Reshaping a minibinder against glutaredoxin-2

The target is mitochondrial glutaredoxin-2 from Brachycera: MGSVVSQLPKASIVDMSSPQAVFVQNTLKQHKVVIFSKSSCPYCSMAKDQFKKLNVPYHVVELDQRNDCSDIQNVLGEMTGARTVPRCFIDGTFIGGGTDVKKMYETGALQKYFN

The starting binder is: QRREELRRLGREALREMKKSPDFDYDYDEDDPYFDPIFMVFGELGEFYGKELGLDRPFDYFYELVEEDPDKALELYREYKRRKLQ

Here is the predicted structure of the unmutated complex.
């Protein structure tokens, strides 16, 4: 059971210097388009297909194929506000989940990143 | 008509998936670009994607429903039948 620690400032429980945080940041530096994904997720498949339709390179990290899946999702939660998949990034900036990417494609906003 | 049946099946699939304590898929039901039929496209893509060698599994079924919704429904019913095995 926990102790009384109410007088301590709240701090993030996600260690942004962890190997998982370093991995995420390095991956974002190495690739223009990064999708953090799970291989069986319909919304991840939807997001991937939008980038494929544009014929642009995109890098996928399949979290469900990793032993540190939950740790990476915690890092993504801290960075983006949610642990959910997909988490999509362009030029190191979080651009949204699957419905956001679909919407951006249909409105023309997604295409602007590649001209 | 077939598109509405597929949409209903998509709503069912989403309800079943939400029962899982591990459910962590990002979607927004209030987004006008959200459609429950997307669950059908994703499930078909996952199930048939390797078998058919699909390059864009989600969009393949998205387009199939536009072009031949009867075939899409047939494939979904076959998928459900095979899944029970």
């Amino acid at each position: 059971m926990g102790s009384v620690v109410s007088q301590l400032p709240k701090a993030s429980i996600v260690d942004m210097s962890s190997p998982q945080a370093v991995f995420v940041q390095n991956t974002l530096k190495q690739h223009k388009v990064v999708i953090f994904s799970k291989s069986s997720c319909p919304y991840c498949s939807m997001a991937k297909d939008q980038f494929k339709k544009l014929n642009v390179p995109y890098h996928v990290v399949e979290l469900d194929q990793r032993n540190d899946c939950s740790d990476i999702q915690n890092v993504l939660g801290e960075m983006t506000g949610a642990r959910t998949v997909p988490r999509c990034f362009i030029d190191g900036t979080f651009i949204g989940g699957g419905t956001d990417v679909k919407k951006m494609y249909e409105t023309g906003a997604l295409q602007k990143y590649f001209n | 008509q077939r598109r509405e049946e597929l949409r209903r099946l998509g709503r069912e699939a989403l309800r079943e998936m939400k029962k899982s304590p591990d459910f962590d898929y990002d979607y927004d039901e209030d987004d006008p670009y959200f459609d429950p039929i997307f669950m059908v496209f994703g499930e078909l893509g996952e199930f048939y994607g390797k078998e058919l060698g699909l390059d864009r599994p989600f969009d393949y079924f998205y387009e199939l429903v536009e072009e031949d919704p009867d075939k899409a429904l047939e494939l979904y019913r076959e998928y459900k039948r095979r899944k029970l095995q």

All structures and effects described here are computed predictions, and none has been confirmed by experiment.

Step 1. Problem: The binder's Phe38 rests against target Met46 and Lys102, while its Phe58 contacts Ser45, Met46 and Asp49. What do Phe38Met and Phe58Gln do together? Solution: They are expected to hurt, and the binder gets no reliable placement. Removing both rings probably leaves the target's greasy Met46 poorly covered.

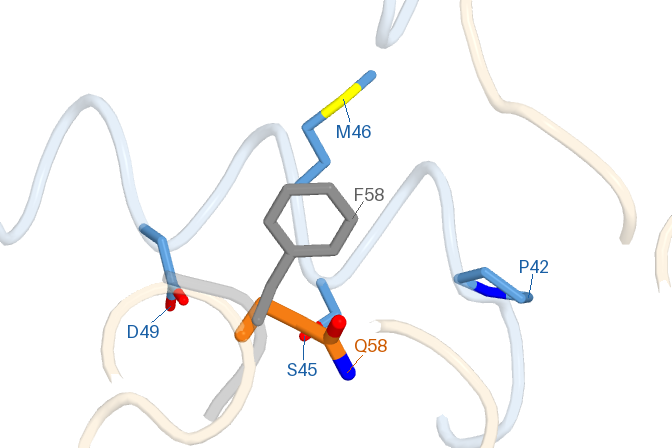
Phe58Gln is overlaid on the earlier pose near Ser45, Met46 and Asp49, with the old side chain gray, the new one orange and target residues blue. These views use one predicted model apiece and draw its polar contacts as dashes; the discussion ignores those that don't recur across predictions.

Step 2. Problem: Binder Tyr27 lies against target Tyr43, and Phe58 against Ser45 and Met46. How do Tyr27His and Phe58Leu fare? Solution: This pair is expected to hurt, and the model cannot settle on a pose. Smaller side chains may pack less well here, though either change could be responsible.

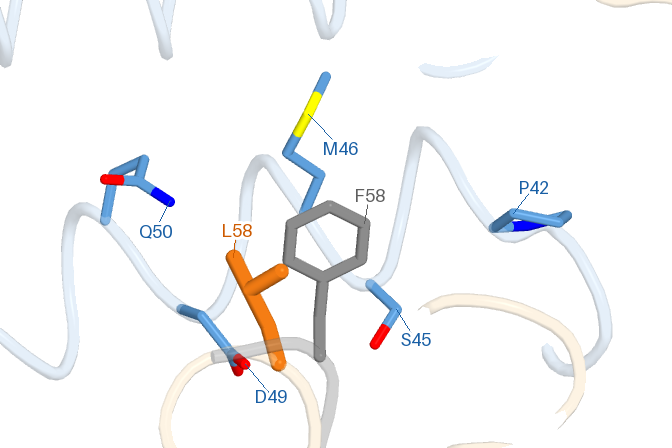
Phe58Leu is overlaid on the earlier pose beside target Ser45, Met46 and Asp49.

Step 3. Problem: Binder Phe38 covers target Met46, and the loop residue Arg56 lies along Asp49, Lys52 and Lys53. What follows from Phe38Gln with Arg56Tyr? Solution: The pair is expected to hurt badly, leaving the pose uncertain. Polar glutamine is plausibly a poor partner for methionine, and tyrosine offers Asp49 no positive charge.

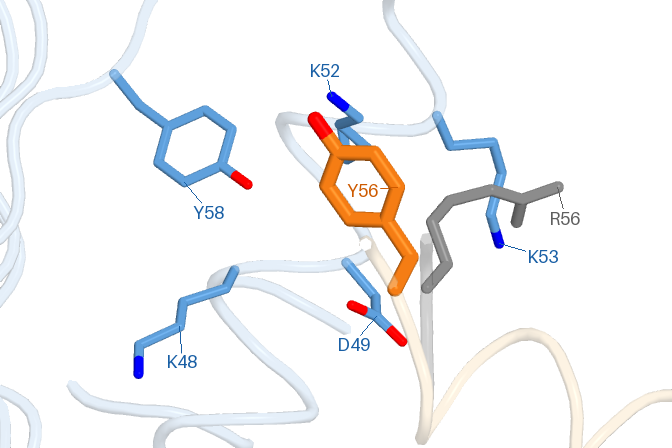
Arg56Tyr is overlaid on the earlier pose near target Asp49, Lys52 and Lys53.

Step 4. Problem: Binder Asp26 pairs its backbone with target Val85 and forms a salt bridge with Arg87. Asp59, in the binder's third helix, bridges to target Lys53 but sits near Asp49. What about Asp26Asn and Asp59Arg? Solution: They are expected to hurt greatly, and no dependable pose emerges. Neither new residue can keep the old salt bridge, which may explain it.

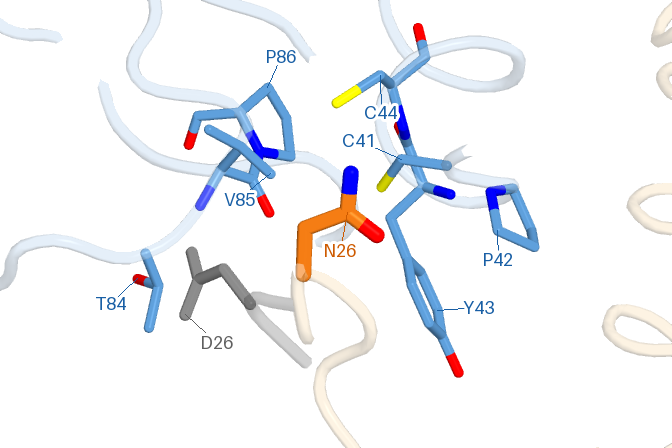
Asp26Asn is overlaid on the earlier pose near target Thr84, Val85 and Pro86.

Step 5. Problem: Binder Asp26 reaches target Arg87, and Arg56 runs beside Asp49 and the like-charged Lys53. What is the effect of Asp26Thr with Arg56Asn? Solution: Both together are expected to hurt severely, with no clear docking position. Losing the attraction to Arg87 may outweigh any relief near Lys53.

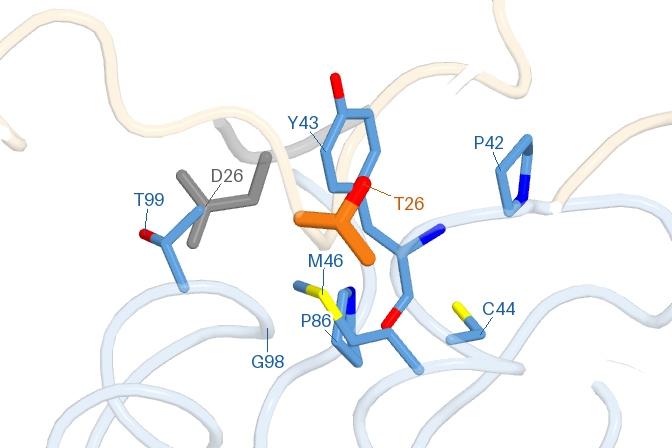
Asp26Thr is overlaid on the earlier pose near target Tyr43, Pro86 and Gly98.

Step 6. Problem: Binder Asp24 forms a salt bridge with target Lys38 and hydrogen bonds with Gln73 and the Val85 backbone, while Phe58 touches Met46. How do Asp24Glu and Phe58Leu compare with the parent sequence? Solution: They are expected to hurt a great deal, and the placement is unreliable. Glutamate keeps the charge but may be too long for this network, though Phe58Leu could share the blame.

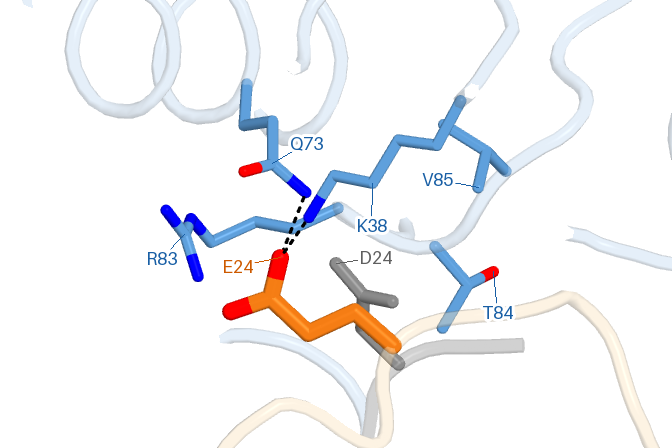
Asp24Glu is shown with target Lys38, Gln73 and Val85.

Step 7. Problem: The binder's loop residue Asp28 has no stable contact, and Phe58 sits on the target helix at Ser45 and Met46. What comes of Asp28Lys and Phe58His? Solution: They are expected to help greatly, and both enter the parent sequence. Lys28 lies against target Thr99 and forms a salt bridge with Asp100. The binder shifts, bringing His58 to target Ser39 and Ser40 and binder Asp31 and Tyr33 to Thr99, while Phe38 leaves Met46. A positive charge probably suits an acidic loop facing Asp100, although this step cannot separate the changes.

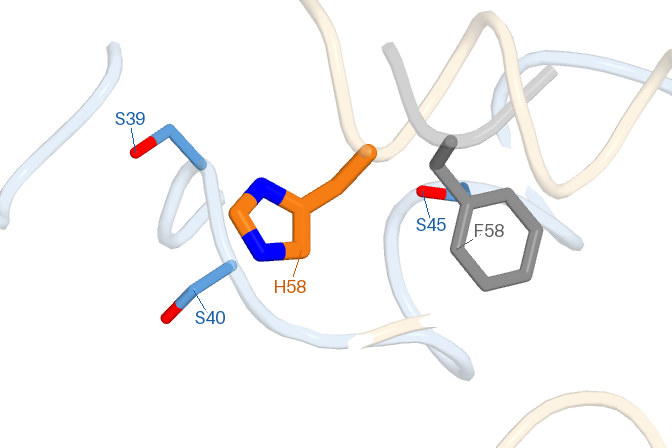
Phe58His is shown near target Ser39, Ser40 and Ser45, with the old binder overlaid on the new pose.

Step 8. Problem: Binder Asp26 still bridges to target Arg87, while Asp59 now engages Lys48 and hydrogen bonds to Ser45. What do Asp26Gln and Asp59Lys do? Solution: The pair is expected to hurt sharply, and the model finds no convincing pose. Glutamine gives up the charge facing Arg87, and lysine would probably repel Lys48.

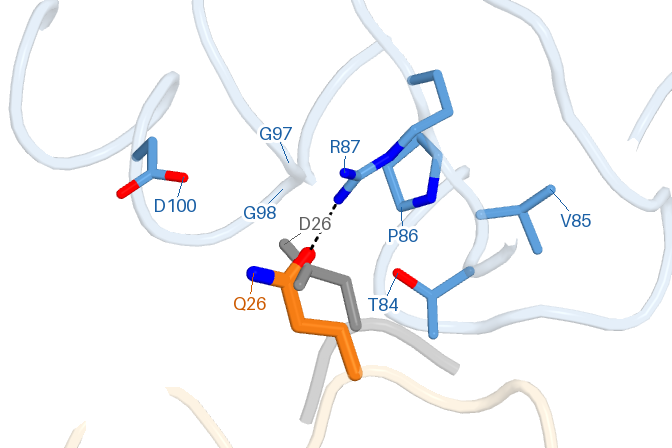
Asp26Gln is shown with target Val85, Arg87 and Gly97.

Step 9. Problem: Binder His58 touches target Ser39 and Ser40, and Glu66, further along the same helix, sits near the like-charged Asp49. What happens with His58Phe and Glu66Arg? Solution: These changes are expected to help, and both are carried forward. Phe58 stays by the serines, so that placement does not require histidine. Arg66 forms a salt bridge with target Asp49 and lies against Lys53. Turning repulsion into attraction is the likely gain, despite that positive neighbor.

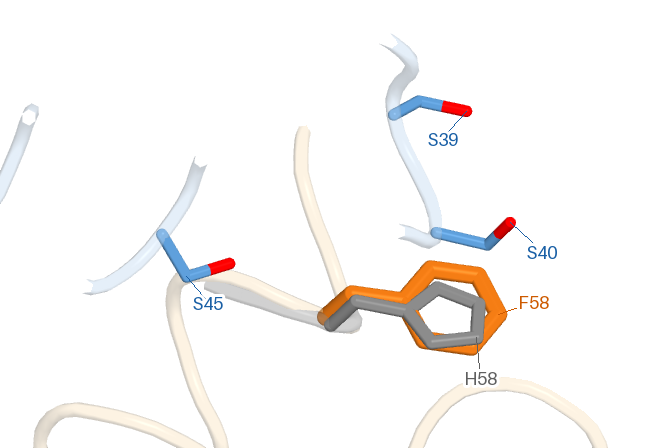
His58Phe is shown with target Ser39, Ser40 and Ser45.

Step 10. Problem: Binder Lys28 pairs with target Asp100, and Glu63 with Lys52. How does the design respond to Lys28Asp and Glu63Leu? Solution: They are expected to hurt considerably. Asp28 only grazes target Tyr43, while Leu63 still touches Lys52 but has no charge to offer it. The lost salt bridges are the probable cause.

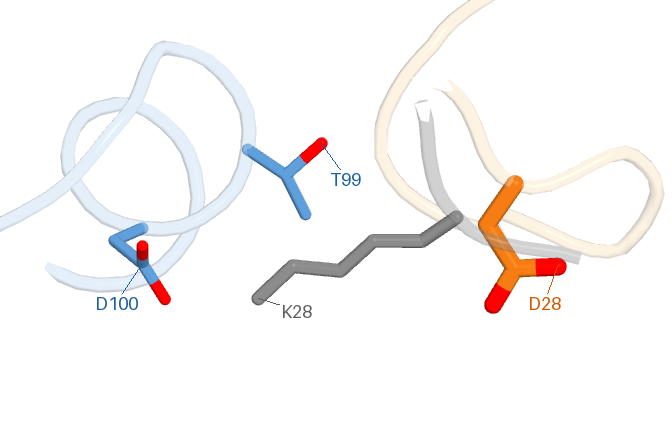
Lys28Asp is shown with target Thr99 and Asp100.

Step 11. Problem: Binder Asp26 bonds to target Thr84, Val85 and Arg87, and Phe34 nestles against Pro42, Tyr43 and Met46. What is the result of Asp26Ala with Phe34Tyr? Solution: It is expected to hurt badly, and the pose becomes uncertain. Alanine cannot pair with Arg87, and tyrosine's hydroxyl may fit poorly in a largely nonpolar patch.

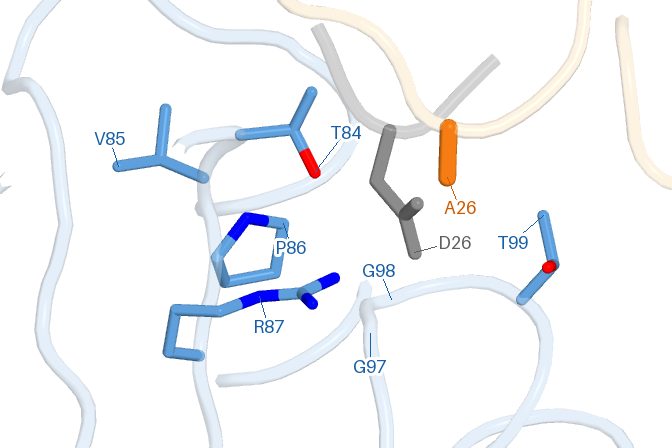
Asp26Ala is shown with target Thr84, Val85 and Arg87.

Step 12. Problem: Binder Asp31 hydrogen bonds to target Thr99, and Arg66 bridges to Asp49. What do Asp31Asn and Arg66Ser bring? Solution: Together they are expected to hurt a lot. Asn31 keeps the hydrogen bond, but Ser66 makes no lasting contact. The binder shifts, and its Tyr25 leaves target Pro42 and Tyr43. Losing the bridge to Asp49 seems the likelier cause.

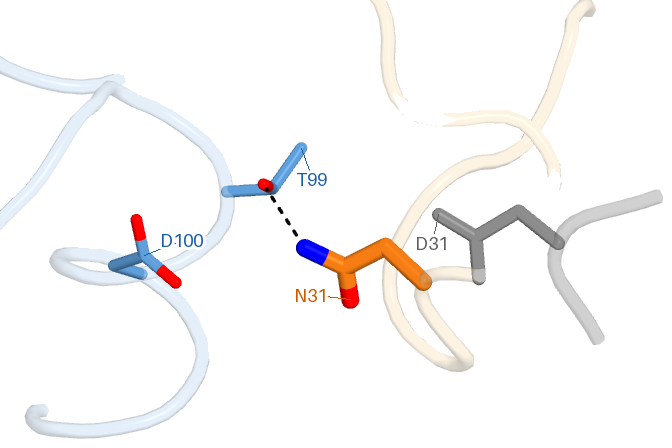
Asp31Asn is shown near target Thr99 and Asp100, with the old binder overlaid on the new pose.

Step 13. Problem: Binder Phe34 covers target Pro42, Tyr43 and Met46, and Met39, in the second helix, also touches Pro42. How do Phe34Lys and Met39Val fare? Solution: The changes are expected to hurt greatly. In a shifted pose, Lys34 moves to target Thr99 and Val39 to Tyr43, while binder Asp26 and Asp31 lose their hydrogen bonds to Thr84 and Thr99. The nonpolar patch probably wants larger hydrophobic partners.

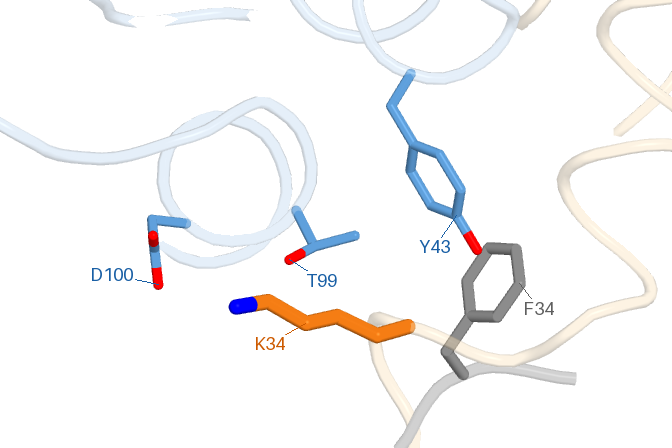
Phe34Lys is shown near target Tyr43, Thr99 and Asp100, with the old binder overlaid on the new pose.

Step 14. Problem: Binder Asp24 holds target Lys38 and Gln73, and Met39 rests on Pro42. What about Asp24Ile and Met39Arg? Solution: This combination is expected to hurt severely, and no trustworthy pose is found. It puts a greasy side chain among polar partners and a charged one against proline, and either mismatch could matter.

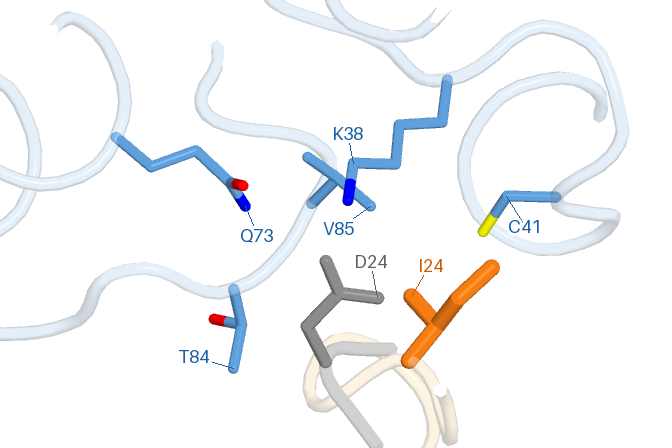
Asp24Ile is overlaid on the earlier pose near target Lys38, Gln73 and Val85.

Step 15. Problem: Binder Asp31 bonds to target Thr99, and Tyr33 spreads across Thr99, Lys102, Lys103 and Glu106. What follows from Asp31Ser and Tyr33Glu? Solution: They are expected to hurt heavily, leaving the binder's position unresolved. Glutamate might attract the lysines, but it probably cannot replace the ring's broad packing and may repel Glu106.

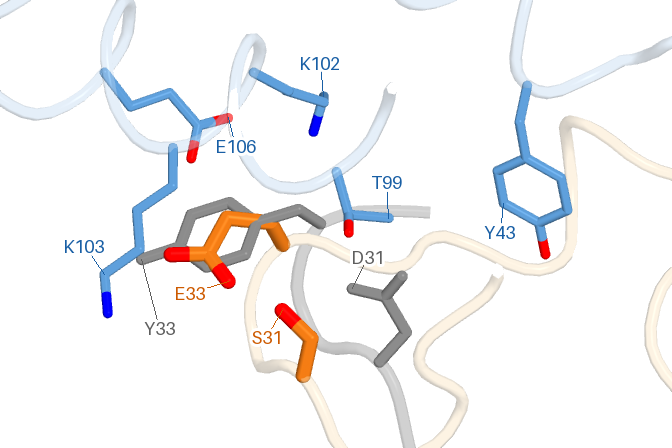
Tyr33Glu and Asp31Ser are shown with target Thr99, Lys102, Lys103 and Glu106.

Step 16. Problem: Binder Asp26 pairs with target Arg87, while Tyr27 now just brushes Tyr43. What do Asp26Val and Tyr27Ile do? Solution: They are expected to hurt badly, with no reliable pose. Since Tyr27 has so little contact, suspicion falls on Asp26, whose replacements have all fared poorly, though always alongside another change.

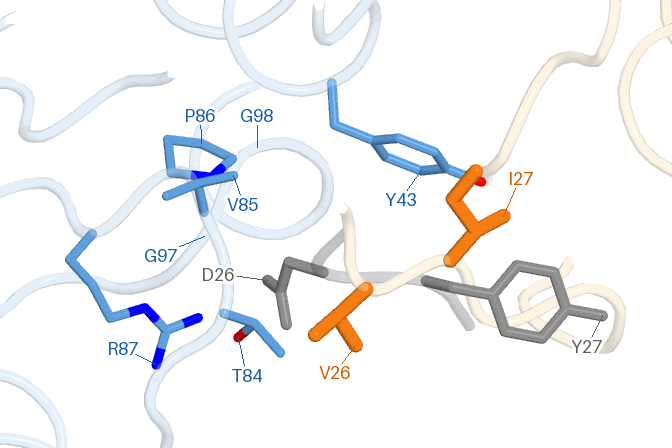
Asp26Val and Tyr27Ile are overlaid on the earlier pose near target Tyr43, Val85 and Arg87.

Step 17. Problem: Binder Tyr25 lies over target Cys41, Pro42 and Tyr43, and Tyr62 over Ser45, Met46 and Asp49. How do Tyr25Asp and Tyr62Leu perform? Solution: The pair is expected to hurt substantially. Asp25 retains only Cys41, Leu62 only Asp49, and binder Asp24 loses its backbone bond to Val85. Binder Met17 and Phe38 gain packing, but apparently too little to replace the rings.

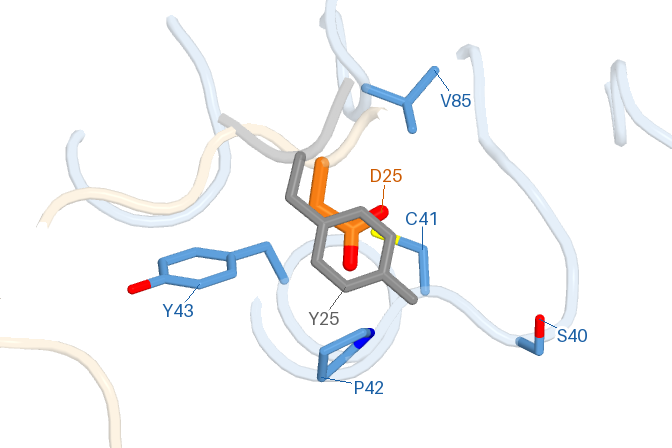
Tyr25Asp is shown with target Cys41, Pro42 and Tyr43.

Step 18. Problem: Binder Phe38 now only skims target Pro42, and Arg66 pairs with Asp49. What is the effect of Phe38Leu with Arg66Glu? Solution: It is expected to hurt greatly. Leu38 reaches target Ser45, Met46 and Asp49, but Glu66 has no stable partner, and binder Tyr33 comes off Thr99. As with serine at position 66, the missing salt bridge is a plausible reason.

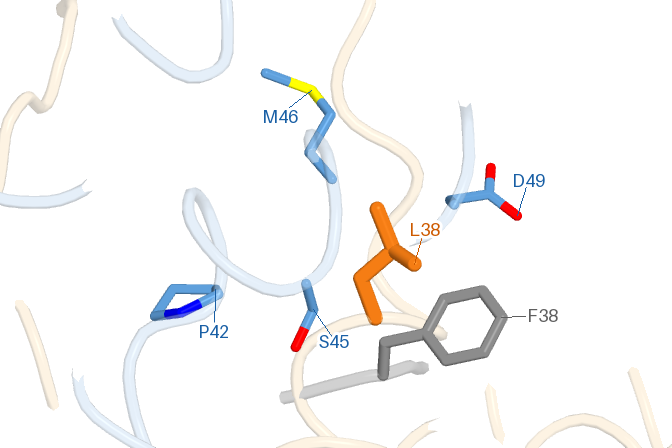
Phe38Leu is shown near target Ser45, Met46 and Asp49, with the old binder overlaid on the new pose.

The best design comes from step 9 and differs from the start by Asp28Lys and Glu66Arg. It is predicted to be far better than the start, with a confidently modelled interface.

Its sequence is: QRREELRRLGREALREMKKSPDFDYDYKEDDPYFDPIFMVFGELGEFYGKELGLDRPFDYFYELVREDPDKALELYREYKRRKLQ

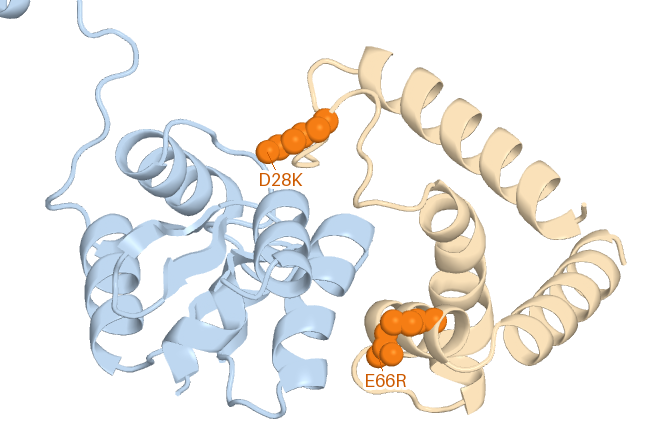
The final complex has the target in pale blue, the binder in pale orange and the side chains that differ from the start as orange spheres.

The predictions favor a binder that answers this target's charges and covers its exposed nonpolar surface. On the binder's loop, that means short acids at 24 and 26, facing target Lys38 and Arg87 while their backbone pairs with Val85, and lysine at 28 facing Asp100. On the third helix, it means Asp59, Glu63 and Arg66 opposite target Lys48, Lys52 and Asp49.

For packing, the predictions favor binder Tyr25, Phe34, Met39 and Tyr62 over the target's stretch from Cys41 to Met46, and Tyr33 against the helix bearing Lys102. They disfavor removing or reversing the paired charges, lengthening Asp24, and trading these packing residues for smaller or charged ones. Because every step makes two changes, each single preference remains an inference.